# Side-chain replacements in a minibinder for PTS subunit IIA

A surface that mixes oily and charged side chains poses a chemical problem. Covering its nonpolar patches is favorable, but it also strips water from nearby polar groups, which then need new partners. Our target, the PTS sugar transporter subunit IIA from Eubacteriales, presents such a surface to a 79-residue minibinder.

Target sequence: MSELKMKTNEELILLRQTFRDSAQAIGTLANLAKGQGLVEDLYIERIQQRELEYPTGLEMPVPLAIPHIADGCNQPFVSIATLEKPVAFKSMDRSGDDVMVKIIFLFGILDPKSQLAVLRRFAAAFADKEAVERLLAAERPADLLRELNQILEGLLSIG

Starting binder: HLTEEELVELIKELKPLVAVTRVRYENALKAWQDYKAQHPGDHKKIGELLYNTIRALIKFGAAESALAKAKRQLAAARQ

Computed backbone of the complex, before any changes:
Amino acid sequence: MSELKMKTNEELILLRQTFRDSAQAIGTLANLAKGQGLVEDLYIERIQQRELEYPTGLEMPVPLAIPHIADGCNQPFVSIATLEKPVAFKSMDRSGDDVMVKIIFLFGILDPKSQLAVLRRFAAAFADKEAVERLLAAERPADLLRELNQILEGLLSIG
Amino acid sequence: HLTEEELVELIKELKPLVAVTRVRYENALKAWQDYKAQHPGDHKKIGELLYNTIRALIKFGAAESALAKAKRQLAAARQ
């Protein structure tokens, strides 16, 4: 089974952002991905309703969110925002609870079978408080990218 | 801070959790794959099955991470 690499780069990374709510955060990251041809308008149209119906807030050691949809996605990618102030996302356990998220990973997931290796690395990283704290500590997008590349061990396509 | 005995018991609890979460992930993935092959235009249901698969993967990865950490801590305690 061949593994697909996940695209990211410095222009897909936003540090210490302040957003009013989850919709603004998701829209901002999705527009970065569209600017690079990674998604079509359909992705932008559907990701907001997707998050409302299938929320992605995770109460990990560092609270985070993983908004994702396949519709309108042209290739696997990740776009990341670290937050100056936490933003409320509804919990992925579907309890209706708010998770005060400190970092957002907007994913383009086409095929979780072909993306299994990279998604497992992310899942392990999300459970690792110190790994995510190193991402939060990044002062420049290049610093975050370097930490992420170490976590993912060659499963990123940078560029 | 867990003692050696506490780490041994934690590992005993985590091993079946890893096995169960792996099976749940594999079942969710298969459900997504099979449904998409049979109904490729049903984007709503495919999207729901994708969400289920990703949620199961997160739980499996968290269990794997917890087990690996407990094993490292036990090895260090026996050093």

All structures and binding effects here come from computation, not measurement. Each round is compared with the baseline, the best design up to that point.

## Round 1: L50F, T53A, E64Q

What do L50F, T53A and E64Q do on the binder's second helix? Predicted binding falls sharply. In the baseline, Leu50 and Thr53 rest against target Pro112, while Glu64 forms a salt bridge with target Arg120. The variant cannot be placed reliably, so the cause stays unresolved.

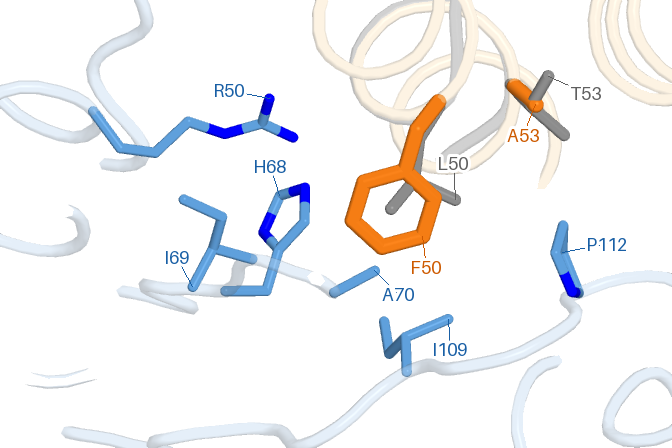
L50F and T53A overlaid on the earlier pose near target Pro112, with old side chains gray, new ones orange and target residues blue. In every panel, a dashed line is a polar contact in that particular model; only those that persist from model to model count as bonds in the text.

## Round 2: I54E

How does I54E, an acid in place of a hydrocarbon, fare? Predicted binding improves. Binder Ile54 lies against target His68 and Ile109; Glu54 instead pairs with target Arg50, hydrogen-bonds to His68 and Gln115, and touches Leu119. The carboxylate probably satisfies polar groups that isoleucine cannot.

The binder also shifts, losing some first-helix contacts and bringing its Leu50 and Thr53 onto target Leu116. I54E joins the baseline.

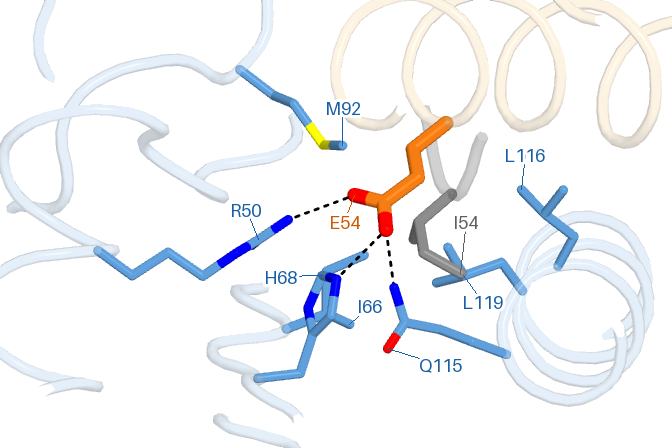
I54E among target Arg50, His68, Gln115 and Leu119.

## Round 3: E54L, R55D, E64W

What follows from E54L, R55D and E64W? Predicted binding is greatly reduced. No trustworthy pose emerges, but leucine cannot reproduce binder Glu54's polar bonds, and tryptophan cannot form a salt bridge with target Arg120. R55D also puts an acid where arginine contacts target Asp93. Any of these could contribute.

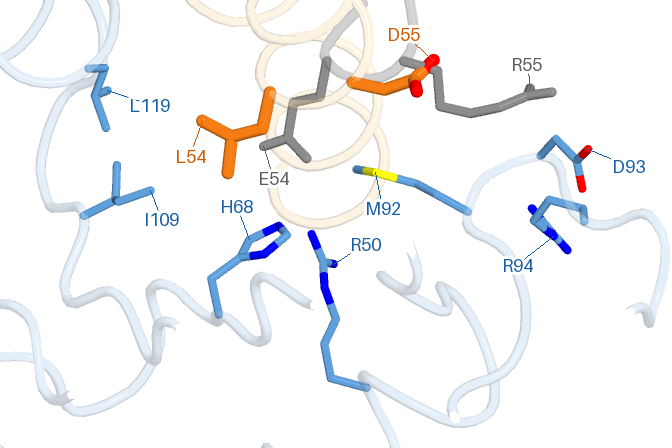
E54L and R55D with target Arg50, His68 and Asp93.

## Round 4: L17N, I58V, S65A

Do L17N, I58V and S65A matter? Predicted binding is essentially unchanged, and none is kept. Binder position 17 makes no lasting target contact. The smaller Val58 still meets target Leu58, trading Leu119 for Ala123. Binder Ala65 stays against target Ala124, without serine's hydrogen bond.

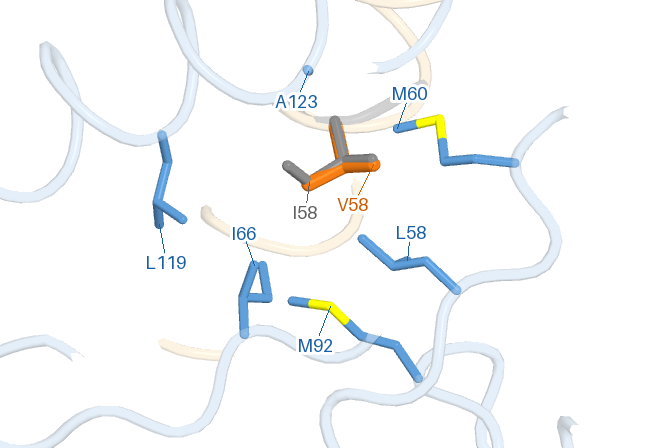
I58V near target Leu58, Leu119 and Ala123.

## Round 5: E48D

What if E48D shortens an acid? Predicted binding holds about level, so Glu48 stays. Binder Asp48 gives up a salt bridge to target Arg94 and approaches the like-charged Glu53, but adds a hydrogen bond and packing with target Tyr54. These effects may cancel.

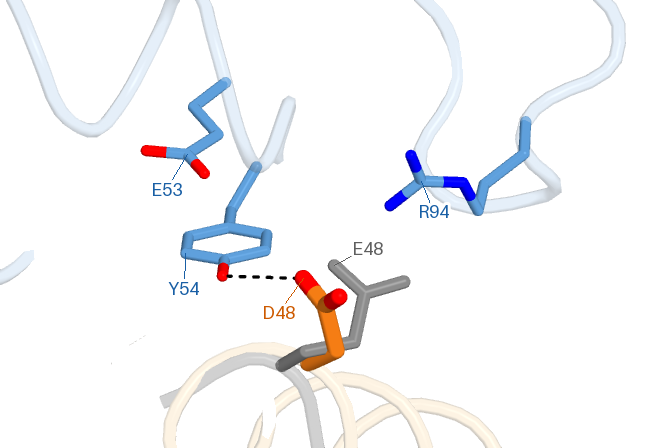
E48D beside target Glu53, Tyr54 and Arg94.

## Round 6: I58K

How does the site respond to I58K? With a large drop in predicted binding. Binder Ile58 nestles against target Leu58 and Leu119, and lysine retains only the former. Bringing a charge into these oily surroundings is the likely cost, given that valine is tolerated.

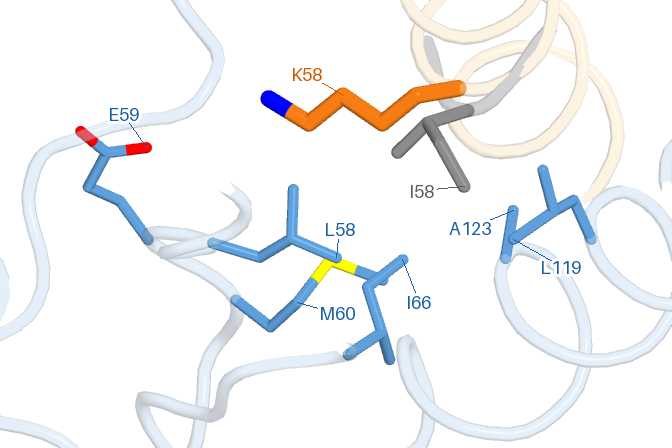
I58K among target Leu58, Ile66 and Leu119.

## Round 7: Y51V, E54K, L57S

Where do Y51V, E54K and L57S lead? To much weaker predicted binding. Binder Tyr51 hydrogen-bonds to the backbone of target Pro55 and Met92, whereas valine only touches target Tyr54. Binder Lys54 keeps glutamate's hydrogen-bond partners but faces the positive target Arg50. Binder Ser57 exchanges leucine's packing for hydrogen bonds to the target backbone. The individual costs cannot be separated.

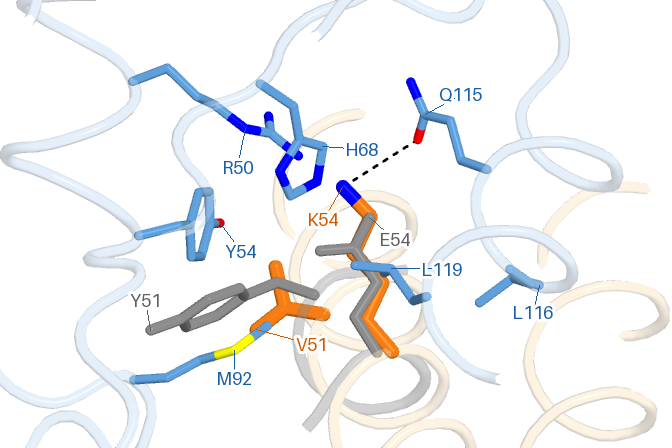
E54K and Y51V with target Arg50, Tyr54, His68 and Met92.

## Round 8: L57Y, F60E, S65G

And L57Y, F60E and S65G? Predicted binding is improved, and all three enter the baseline. Binder Phe60 only grazes target Arg120, but Glu60 forms a salt bridge with it, while binder Glu64 loses its own. Binder Tyr57 lies against target Leu116 and Arg120, and Gly65 gives up serine's hydrogen bond to target Ala124.

Binder Ile58 also gains target Met92 and Ala123 as neighbors. The new charge pair or the added packing could explain the gain, though no replacement is tested alone.

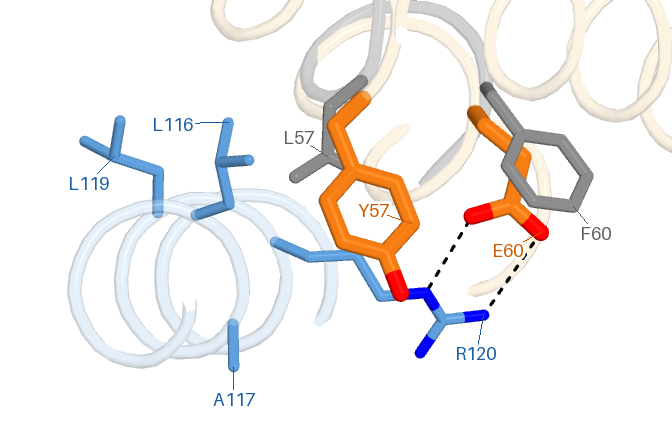
L57Y and F60E beside target Leu116 and Arg120.

## Round 9: L29Q, Y51R, R55H

What comes of L29Q, Y51R and R55H? Predicted binding is reduced. Binder Arg51 loses tyrosine's hold on target Pro55 and Met92 and sits near the like-charged Arg50, a plausible cause. Binder His55 still meets target Met92, while Gln29 loses only a faint contact with target Leu116.

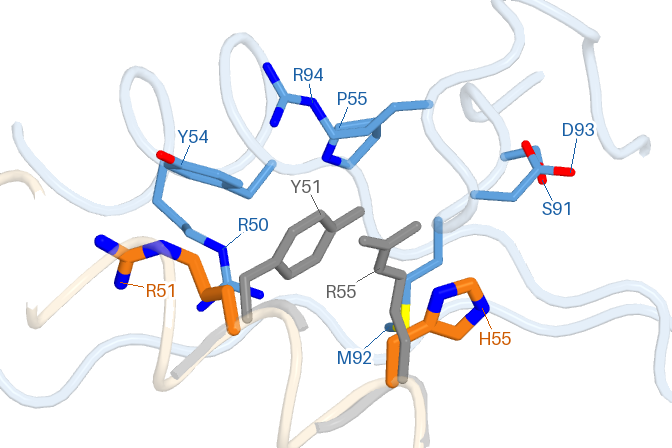
Y51R and R55H near target Arg50, Pro55 and Met92.

## Round 10: E64Q

Does removing a charge with E64Q make a difference? Predicted binding hardly moves, and the baseline stands. Binder Glu64 now only brushes target Arg120, and glutamine rests against it. With binder Glu60 supplying the salt bridge, a second acid seems dispensable.

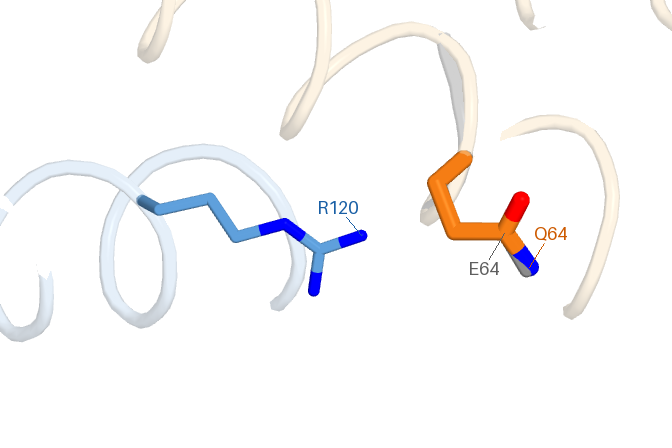
E64Q beside target Arg120.

## Round 11: K44N, R55F, A66M

How about K44N, R55F and A66M? Predicted binding is about the same, so none carries forward. Binder Phe55 keeps arginine's contact with target Met92 and adds Leu58 and Asp93, with no evident net benefit. Binder positions 44 and 66 skim the target both before and after.

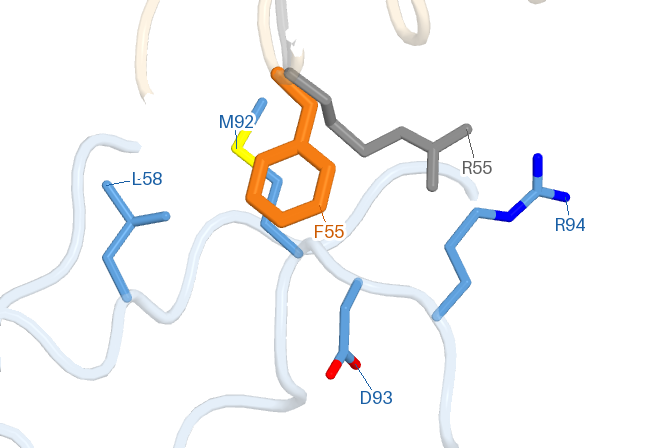
R55F with target Leu58, Met92 and Asp93.

## Round 12: R55V, E64P, K69E

What happens with R55V, E64P and K69E? Predicted binding drops steeply. Without a dependable pose, we can only infer why. Proline may disrupt the binder's second helix, K69E reverses a charge paired with target Asp128 and Glu130, and valine may fall short of target Met92.

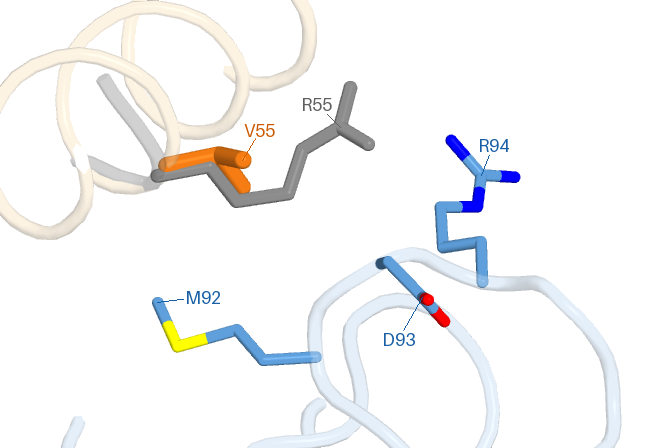
R55V near target Met92, Asp93 and Arg94.

## Round 13: A62L

What does the extra bulk of A62L do? It leaves predicted binding effectively unchanged. Binder Leu62 keeps alanine's contact with target Met60 and also reaches Ala127. There appears to be room here but little reward for filling it, and alanine stays.

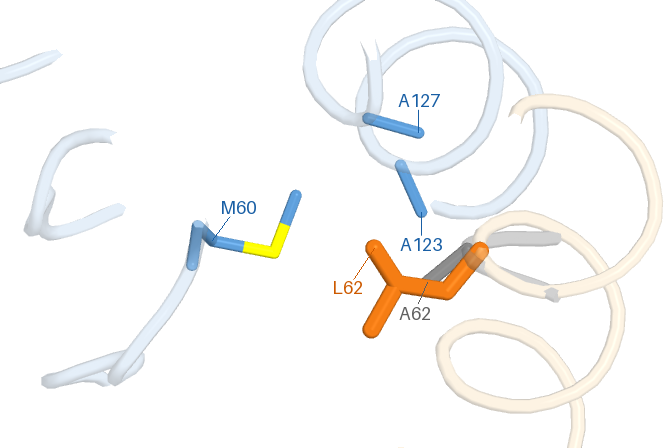
A62L beside target Met60 and Ala127.

## Round 14: E48D, E54D, Y57F

How do the conservative replacements E48D, E54D and Y57F combine? Predicted binding is strongly reduced. Binder Asp54 still bonds to target Gln115 but loses Arg50 and His68. Since E48D alone is neutral on an earlier baseline and binder Phe57 preserves tyrosine's contacts, the shorter reach at position 54 is the leading suspect.

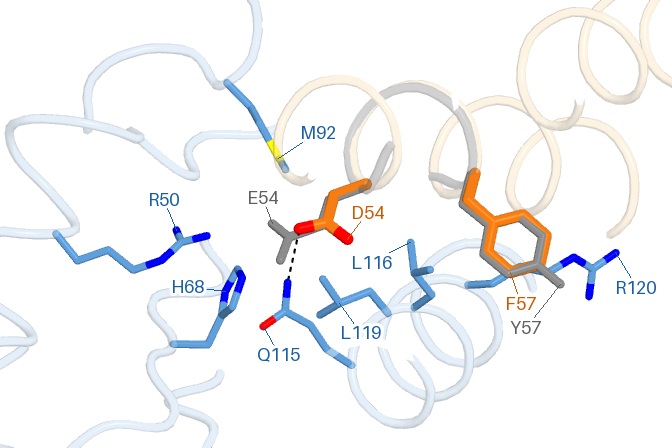
E54D and Y57F with target Arg50, His68, Gln115 and Arg120.

## Round 15: Y57T

What if Y57T removes the aromatic ring? Predicted binding stays comparable, and tyrosine is retained. Binder Thr57 still touches target Leu116 and Arg120, so the ring looks optional. Contacts gained elsewhere, including a salt bridge from binder Glu48 to target Arg94, may compensate.

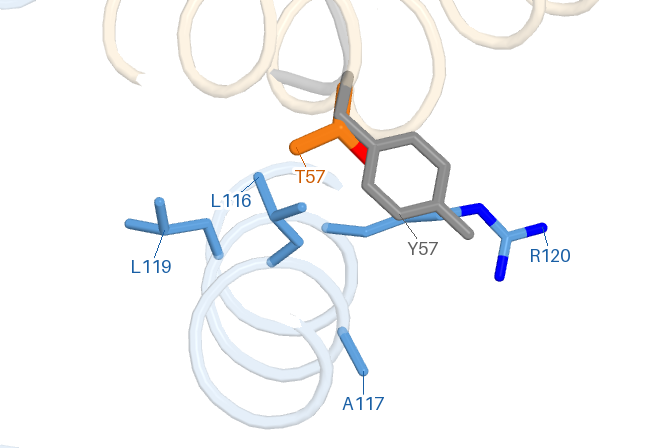
Y57T near target Leu116 and Arg120.

## Round 16: K44W, Y51V, I58M

What is the effect of K44W, Y51V and I58M? A large reduction in predicted binding. Binder Trp44 remains peripheral, and Met58 occupies much the same nonpolar patch as isoleucine. Binder Val51 again loses target Pro55 and Met92, which is the likeliest explanation, though the other replacements may contribute.

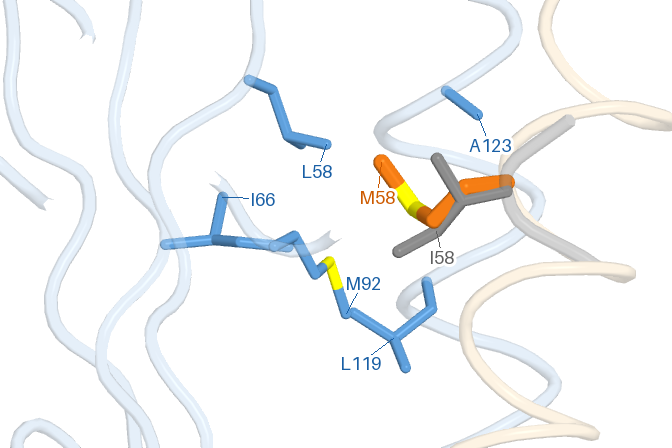
I58M among target Leu58, Ile66, Leu119 and Ala123.

## The design with I54E, L57Y, F60E and S65G

The best design is the baseline set in round 8, with predicted binding greatly improved over the start.

Final binder: HLTEEELVELIKELKPLVAVTRVRYENALKAWQDYKAQHPGDHKKIGELLYNTERAYIKEGAAEGALAKAKRQLAAARQ

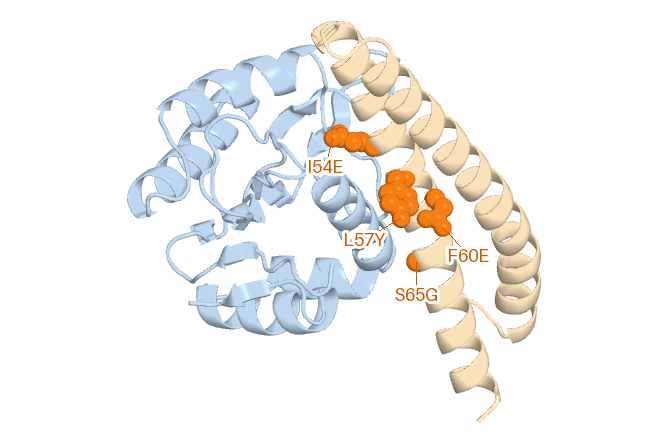
The final complex, with the target pale blue, the binder pale orange and side chains that differ from the start as orange spheres.

## What this target wants

The predictions favor an interface carried by the binder's second helix. Position 54 does best with glutamate, which spans target Arg50, His68 and Gln115. Position 58 suits isoleucine or valine against the oily patch around target Leu58. Tyrosine appears preferred at 51, where it both packs and bonds to the target backbone, although it is only ever replaced alongside other residues.

Combined replacements also suggest keeping an acid near target Arg120, here binder Glu60, and a lysine at 69 facing target Asp128 and Glu130. Binder positions 48, 55, 57 and 62 allow some variety.

The predictions argue against lysine at binder position 58 and, less directly, against positive charge near target Arg50, a shortened acid at 54, and proline within the binding helix.